Mutating a nanobody against toxin HicA

The target is the bacterial toxin HicA: MPYKANEILAKLLRAGFIIRRQSGSHIVLRHEDGRQTYVAMHTKDVPTGTFNSILKQAKLTREEFDEL

The starting nanobody, numbered sequentially like the target rather than by an antibody scheme: QVQLVESGGGVVQPGRSLRLSCAASGSISNAINIGWYRQAPGKQRELVASIIIGIDIINYADSVKGRFTISRDNSKNTMYLQMNSLKPEDTAVYYCYAALKTKETGGWTDADDYWGQGTQVTVSS

Here is the predicted structure of the unmutated complex.
């Protein structure tokens, strides 16, 4: 089931990422261990390729992310 | 330099309410993110509630949804956490957090993060 951007953001915040930069609805998040990822906040479901890129940058498996 | 100071913590019985306040020594009207985190003994710090300003998204931990409410008053440079129906598992040190704008370059806003020193909330029968 696809995730909405708000759901992805909420899970990244629970994983310890914090907002580093913002441009309108575009948010850069970083973790104190140096991981960084990017989320564009829209009301629609995040495309699968974009979601996979977010996870890859955050160094999270899908399984880990689902459990957040 | 902005300082965040939490208040309102204490020892309460289960089912009771507390309201935490976080006073800032400077303006928080330029924040891009504000929130409350907590850390119980032996656990990692976890998000309780967060507001992403500018897009007005409010996030709560699943464990506190329906019981806790985050808010702020920019005219008083203060953010709040109303905690209702408290449970023993809410016992933790609670920290307020703000990401305050530093500069804008090319349409992007950078921010620095600020943390309070924490206030203890203990829920015990």
């Amino acid at each position: 089931m696809p995730y909405k951007a708000n759901e992805i953001l909420a899970k990244l915040l629970r994983a310890g990422f914090i907002i580093r930069r913002q441009s309108g609805s575009h948010i850069v998040l970083r973790h104190e261990d140096g991981r960084q990822t990017y989320v564009a906040m829209h009301t629609k479901d995040v495309p699968t390729g974009t979601f996979n890129s977010i996870l890859k940058q955050a160094k999270l498996t899908r399984e880990e992310f689902d459990e957040l | 330099q902005v300082q965040l100071v939490e208040s309102g913590g204490g020892v309460v019985q289960p089912g009771r309410s507390l309201r935490l306040s976080c006073a800032a020594s400077g303006s928080i009207s330029n924040a891009i993110n504000i929130g409350w985190y907590r850390q119980a003994p032996g656990k990692q710090r976890e998000l309780v509630a967060s507001i992403i300003i500018g897009i007005d998204i409010i996030n709560y931990a699943d464990s506190v949804k329906g019981r806790f409410t985050i808010s702020r008053d920019n005219s008083k440079n203060t953010m709040y956490l109303q905690m209702n129906s408290l449970k023993p598992e809410d016992t933790a040190v609670y920290y307020c957090y703000a990401a305050l704008k530093t500069k804008e370059t090319g349409g992007w806003t950078d921010a620095d993060d600020y943390w309070g020193q924490g206030t203890q909330v203990t829920v015990s029968s």

None of these binders has been made or tested; all structures and binding effects are predictions.

1. Q: In the nanobody, I32 rests against target Q22, I53 grazes the same residue, and G107 makes a backbone hydrogen bond to target S23. What do I32T, I53V and G107D do together? A: The variant comes out behind in the prediction and is not carried forward. It has no reliable modelled position on HicA, so its contacts cannot be read and no single mutation can be blamed.

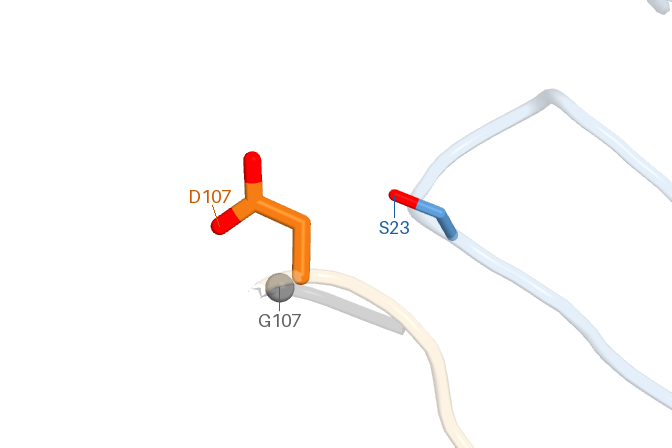
G107D near target S23, with the old side chain in gray, the new one in orange and target residues in blue. In every panel, a dashed line is a polar contact in that particular model; the text counts only contacts that most of the models share.

2. Q: Binder N33 touches target I19, I57 touches target M41, and W108 spreads over target R21, Q22, S23, H26, V28 and Y38. How does a variant with N33F, I57T and W108S fare? A: The calculation disfavors it, and the parent stays. No convincing complex emerges. Losing the broad tryptophan ring is a plausible cause, but the other mutations could also be responsible.

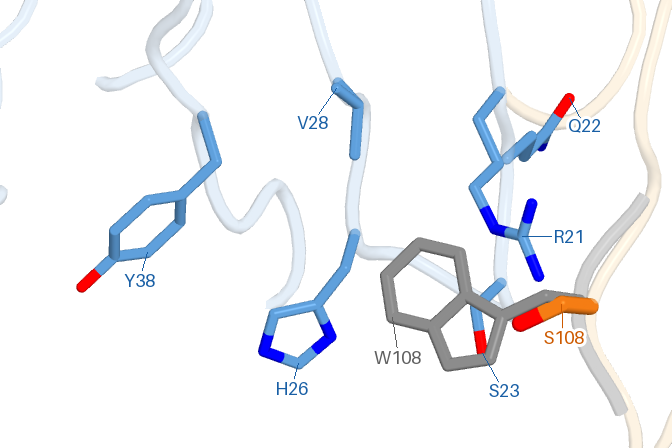
W108S with target R21, Q22, S23, H26, V28 and Y38.

3. Q: What about N33I, I52L and D56N, where N33 meets target I19, I52 lies against target L9, I19 and I27, and D56 has no lasting contact? A: Predicted binding is about the same, so the parent is retained. I33 still meets I19, L52 keeps only I27, and N56 stays uninvolved. Binder I55 also loses target S25, and W108 loses target Y38. These contacts may matter little, or the mutations may offset one another.

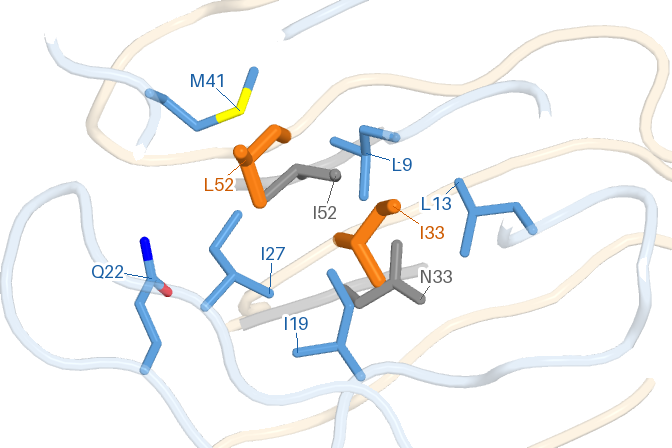
I52L and N33I among target L9, L13, I19, Q22, I27 and M41.

4. Q: Y97, at the base of the nanobody's CDR3 loop, brushes target I18 and I19. What follows from Y97K? A: The prediction hardly moves, and tyrosine stays. The lysine makes no consistent contact, which suggests that the ring's light touch contributes little in this parent.

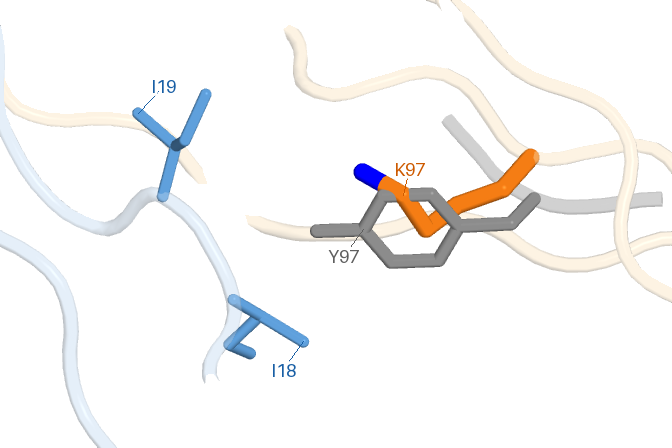
Y97K beside target I18 and I19.

5. Q: A111 in CDR3 forms a backbone-to-backbone hydrogen bond with R20, on a strand of the target. What is the effect of A111W? A: This variant is expected to be a stronger binder and becomes the parent. W111 keeps that bond, lies along target I19, R20 and R21, and hydrogen-bonds to target Q22. The large ring probably helps by covering surface that alanine cannot reach. Elsewhere, binder L47, I52 and I57 gain contacts with R14, L13 and N6, respectively, on the target's helix, while I52 loses target I19 and I27, and I55 loses target S25.

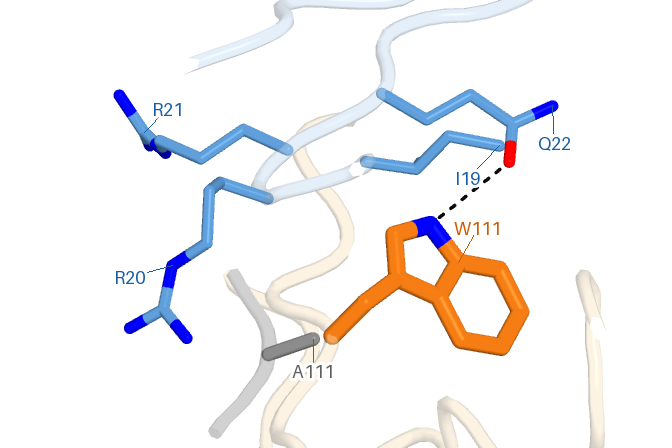
A111W alongside target I19, R20, R21 and Q22.

6. Q: I52 in CDR2 now sits against L9 and L13 of the target's helix. How does I52R compare? A: It falls far behind in the prediction and is dropped. The modelling finds no dependable arrangement of the two proteins. A long, charged side chain is probably hard to accommodate against these nonpolar leucines.

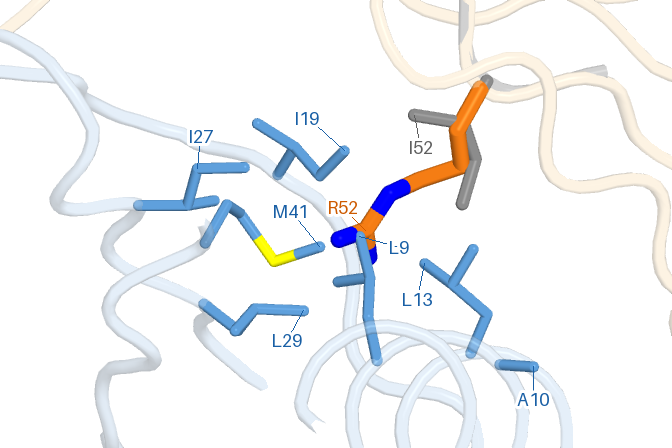
I52R laid onto the parent's pose, among target L9, A10, L13, I19, I27, L29 and M41.

7. Q: T109 in CDR3 pairs its backbone with that of target Q22. What happens with T109H? A: The calculation strongly disfavors it, leaving the parent in place. The variant cannot be placed on the target with confidence. Histidine has the same backbone groups, so the hydrogen bond alone does not explain this; threonine may help hold the loop in shape.

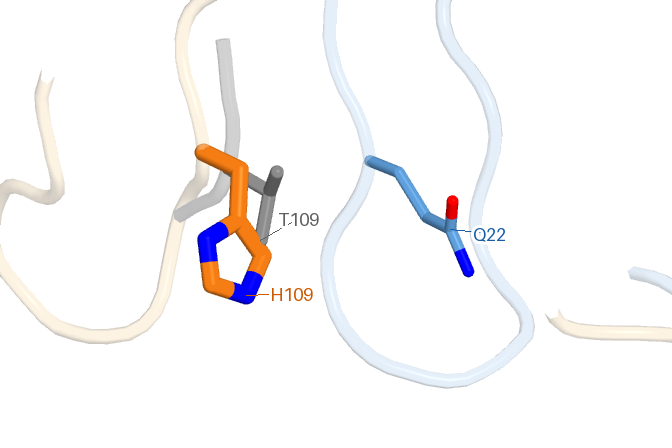
T109H next to target Q22.

8. Q: I55 in CDR2 leans on M41, in a loop of the target. What does I55Y do? A: The variant is far superior by the score and takes over as the parent. Y55 keeps M41, adds contact with target I27 and hydrogen-bonds to target Q22. A ring with a hydroxyl tip seems to suit this mix of nonpolar and polar neighbors, at least in this parent.

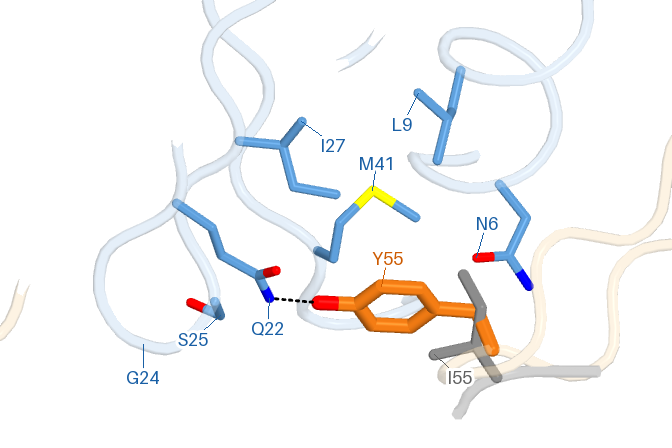
Y55 replacing I55, near target Q22, I27 and M41.

9. Q: S50 in CDR2 only just reaches target L13. Where does S50V leave the design? A: It is expected to be a much weaker binder, so serine stays. V50 does settle against L13, but binder N59 loses its hydrogen bond to the backbone of target A10. The bulkier side chain may nudge CDR2 away from its fit on the helix. An added nonpolar contact is not automatically a gain.

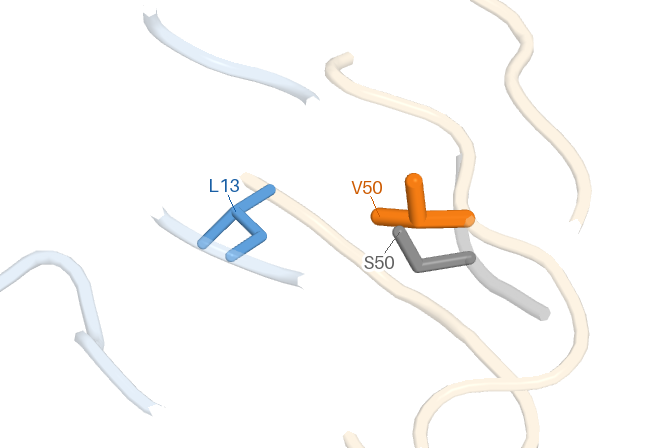
S50V facing target L13.

10. Q: Binder I57 touches N6 on the target's helix. What comes of I57L? A: The two designs are about level in the prediction, and the parent is unchanged. L57 touches N6 too, consistent with two similarly sized nonpolar side chains doing the same job here.

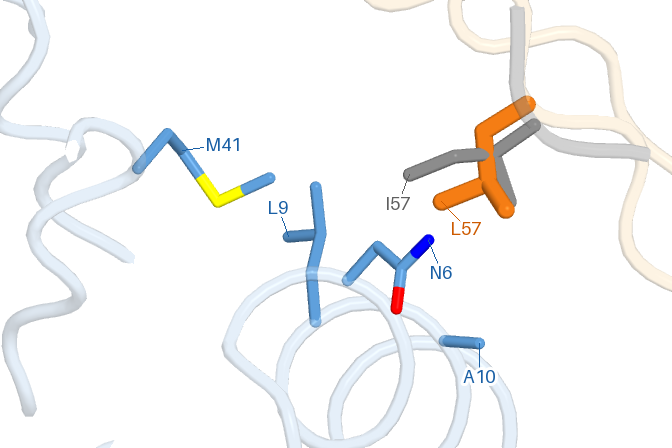
I57L with target N6, L9, A10 and M41.

11. Q: In the current parent, Y97 contacts target I18, G107 bonds through its backbone to target S23, and D113 forms a salt bridge with target R20. What do Y97L, G107R and D113E do in combination? A: The variant is inferior by the score and is set aside. R107 preserves the S23 bond, L97 has no regular partner, and E113 rests on I18 without the salt bridge. Losing that charge pair may be the cost, though the mutations are not separated.

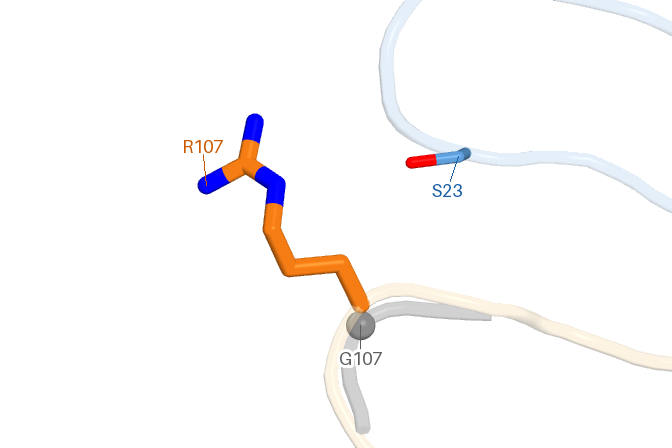
G107R close to target S23.

12. Q: D112 in CDR3 makes glancing contact with target R20. How does D112Y perform? A: The calculation has no real preference, and aspartate remains. Y112 finds no stable contact, so this position appears to add little to the interface with either residue.

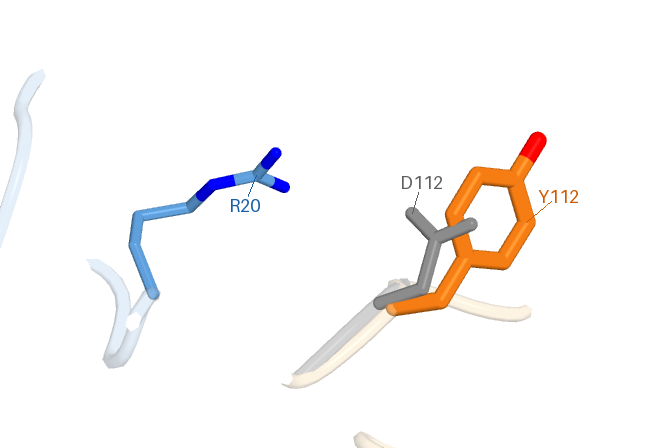
D112Y in the vicinity of target R20.

13. Q: Binder I52 lies on target L9 and L13, I57 meets target N6, and T102 has no persistent contact. What is the result of I52T, I57L and T102S? A: The variant comes out ahead in the prediction, and all three mutations enter the parent. T52 only skims target L9, L13 and I19, L57 now lies against target L9 and A10, and S102 remains out of contact. Binder N33 picks up target I19. Since I57L alone makes little difference in variant 10, the smaller T52 may be letting leucine settle on the helix, but no variant isolates the cause.

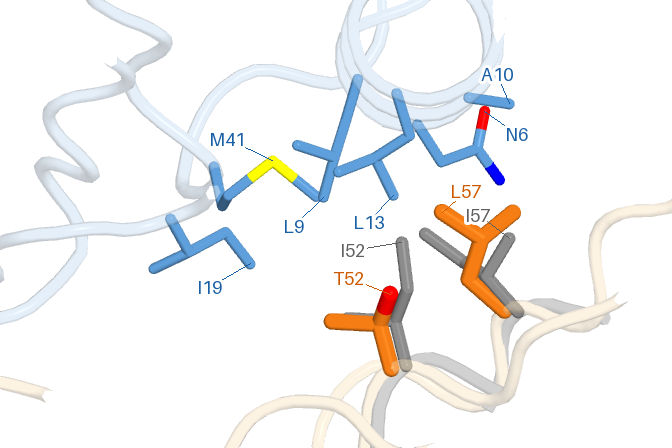
I57L and I52T among target N6, L9, A10, L13, I19 and M41.

14. Q: D56 in CDR2 has no regular partner on the target. What does D56N do on its own? A: Expected binding is essentially unchanged, and the mutation is not kept. N56 is just as uninvolved, so the charge here seems unimportant.

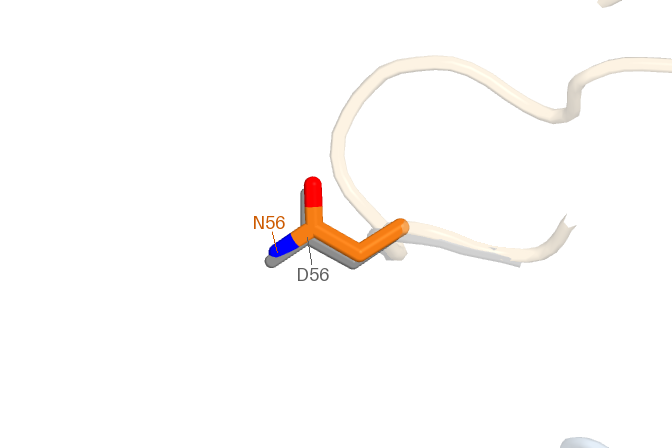
D56N, with no target residue close enough to be drawn.

15. Q: I32 in CDR1 now rests on target I19. How does I32M turn out? A: It is disfavored by the calculation, and isoleucine stays. M32 reaches target I19, Q22 and I27, but binder W111 loses I19 and Y97 loses target I18. The longer side chain may displace its neighbors, gaining contacts at their expense.

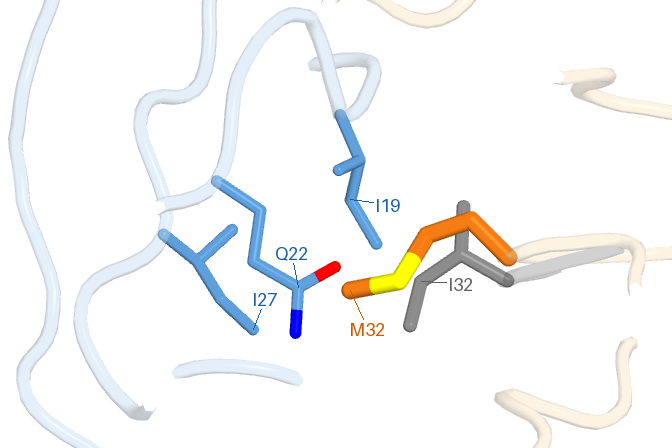
M32 replacing I32, beside target I19, Q22 and I27.

16. Q: A99 in CDR3 makes no sustained contact with the target. What does A99V change? A: The calculation favors this variant, which becomes the parent. V99 reaches target I19, while binder N33 loses I19 and Y97 loses target I18. Valine's extra methyl groups probably make a better partner for that isoleucine than the polar asparagine does.

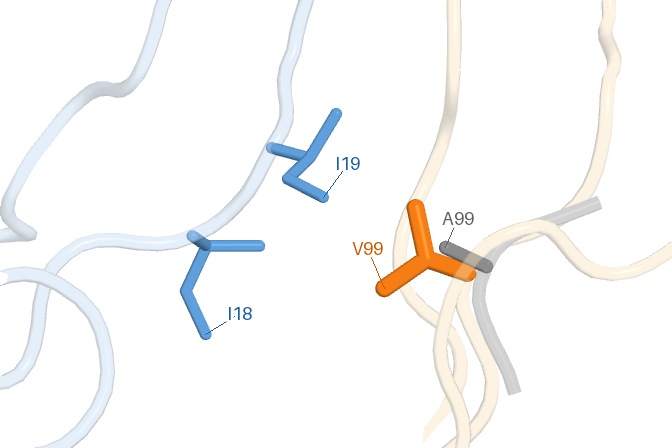
A99V near target I18 and I19.

17. Q: Binder T109 still shares a backbone hydrogen bond with target Q22. What is the outcome of T109S? A: The variant is expected to bind much more weakly and is discarded. As with histidine, no trustworthy complex is modelled. Serine keeps the hydroxyl and lacks only a methyl group. With both a larger and a smaller replacement faring badly, threonine's branched shape, which favors an extended backbone, may be what matters.

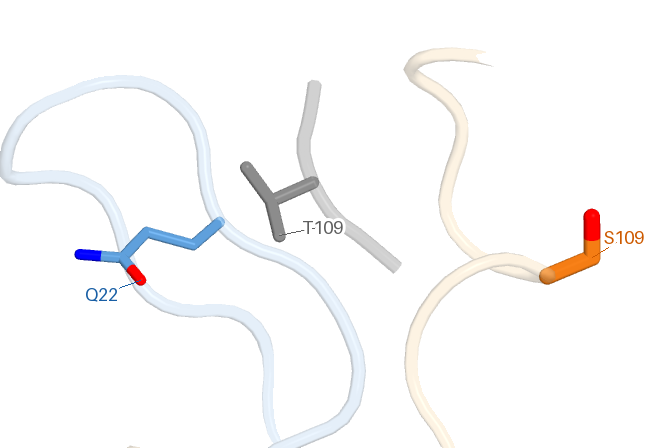
T109S laid onto the parent's pose, next to target Q22.

18. Q: Binder Y55 hydrogen-bonds to target Q22 and contacts target I27 and M41. What happens when Y55I restores the starting residue? A: The prediction is about even, and the parent keeps tyrosine. I55 merely brushes target L9 and M41. The contacts do not explain why losing the ring costs so little after the large gain in variant 8. Its benefit may depend on the surrounding residues, which have since changed.

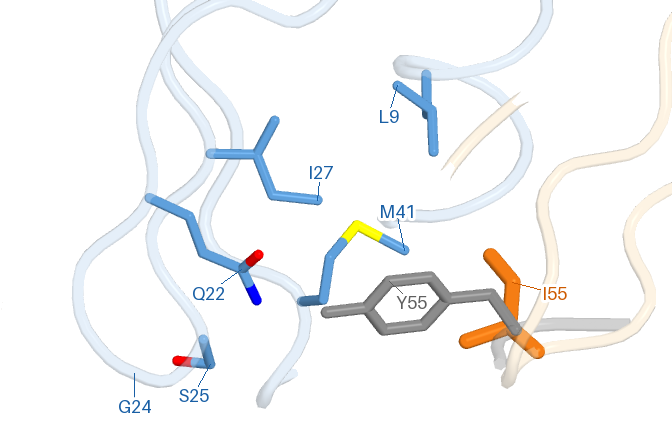
I55 replacing Y55, near target L9, Q22, I27 and M41.

The best design overall is variant 16, which carries I52T, I55Y, I57L, A99V, T102S and A111W. It has a confidently modelled interface and is predicted to bind far better than the starting nanobody.

Its sequence: QVQLVESGGGVVQPGRSLRLSCAASGSISNAINIGWYRQAPGKQRELVASITIGYDLINYADSVKGRFTISRDNSKNTMYLQMNSLKPEDTAVYYCYAVLKSKETGGWTDWDDYWGQGTQVTVSS

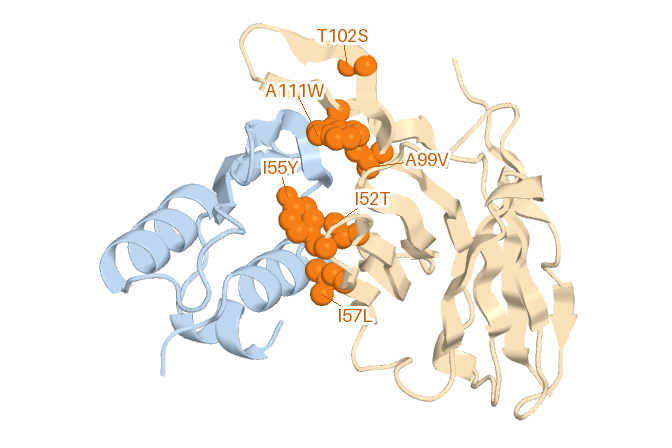
The final complex, with the target in pale blue, the binder in pale orange and side chains that differ from the start as orange spheres.

What does HicA want from a binder? The predictions favor a CDR3 that runs along the target's strand, with binder positions 107, 109 and 111 making backbone hydrogen bonds to target S23, Q22 and R20. Threonine is preferred at 109, and tryptophan at 111 covers the strand. Binder W108 lies across target R21 to S23 and V28, while D110 and D113 pair with target R21 and R20, although none of these three is tested alone. Target I19 is best met by branched nonpolar side chains, here binder I32 and V99.

On the target's helix, the favored design uses binder L47 against L13 and R14, L57 against L9 and A10, and N59 for hydrogen bonds to A10 and R14. Nearby, the calculations prefer a small serine at binder position 50 and accept an uncharged, modestly sized residue at 52. Tyrosine at 55 links target Q22, I27 and M41, though isoleucine does about as well in the final setting. Binder positions 56, 97 and 112 tolerate the single mutations tried. The predictions argue against arginine at 52, histidine or serine at 109, and extra bulk or reach, as in S50V and I32M, that comes at the cost of neighboring contacts.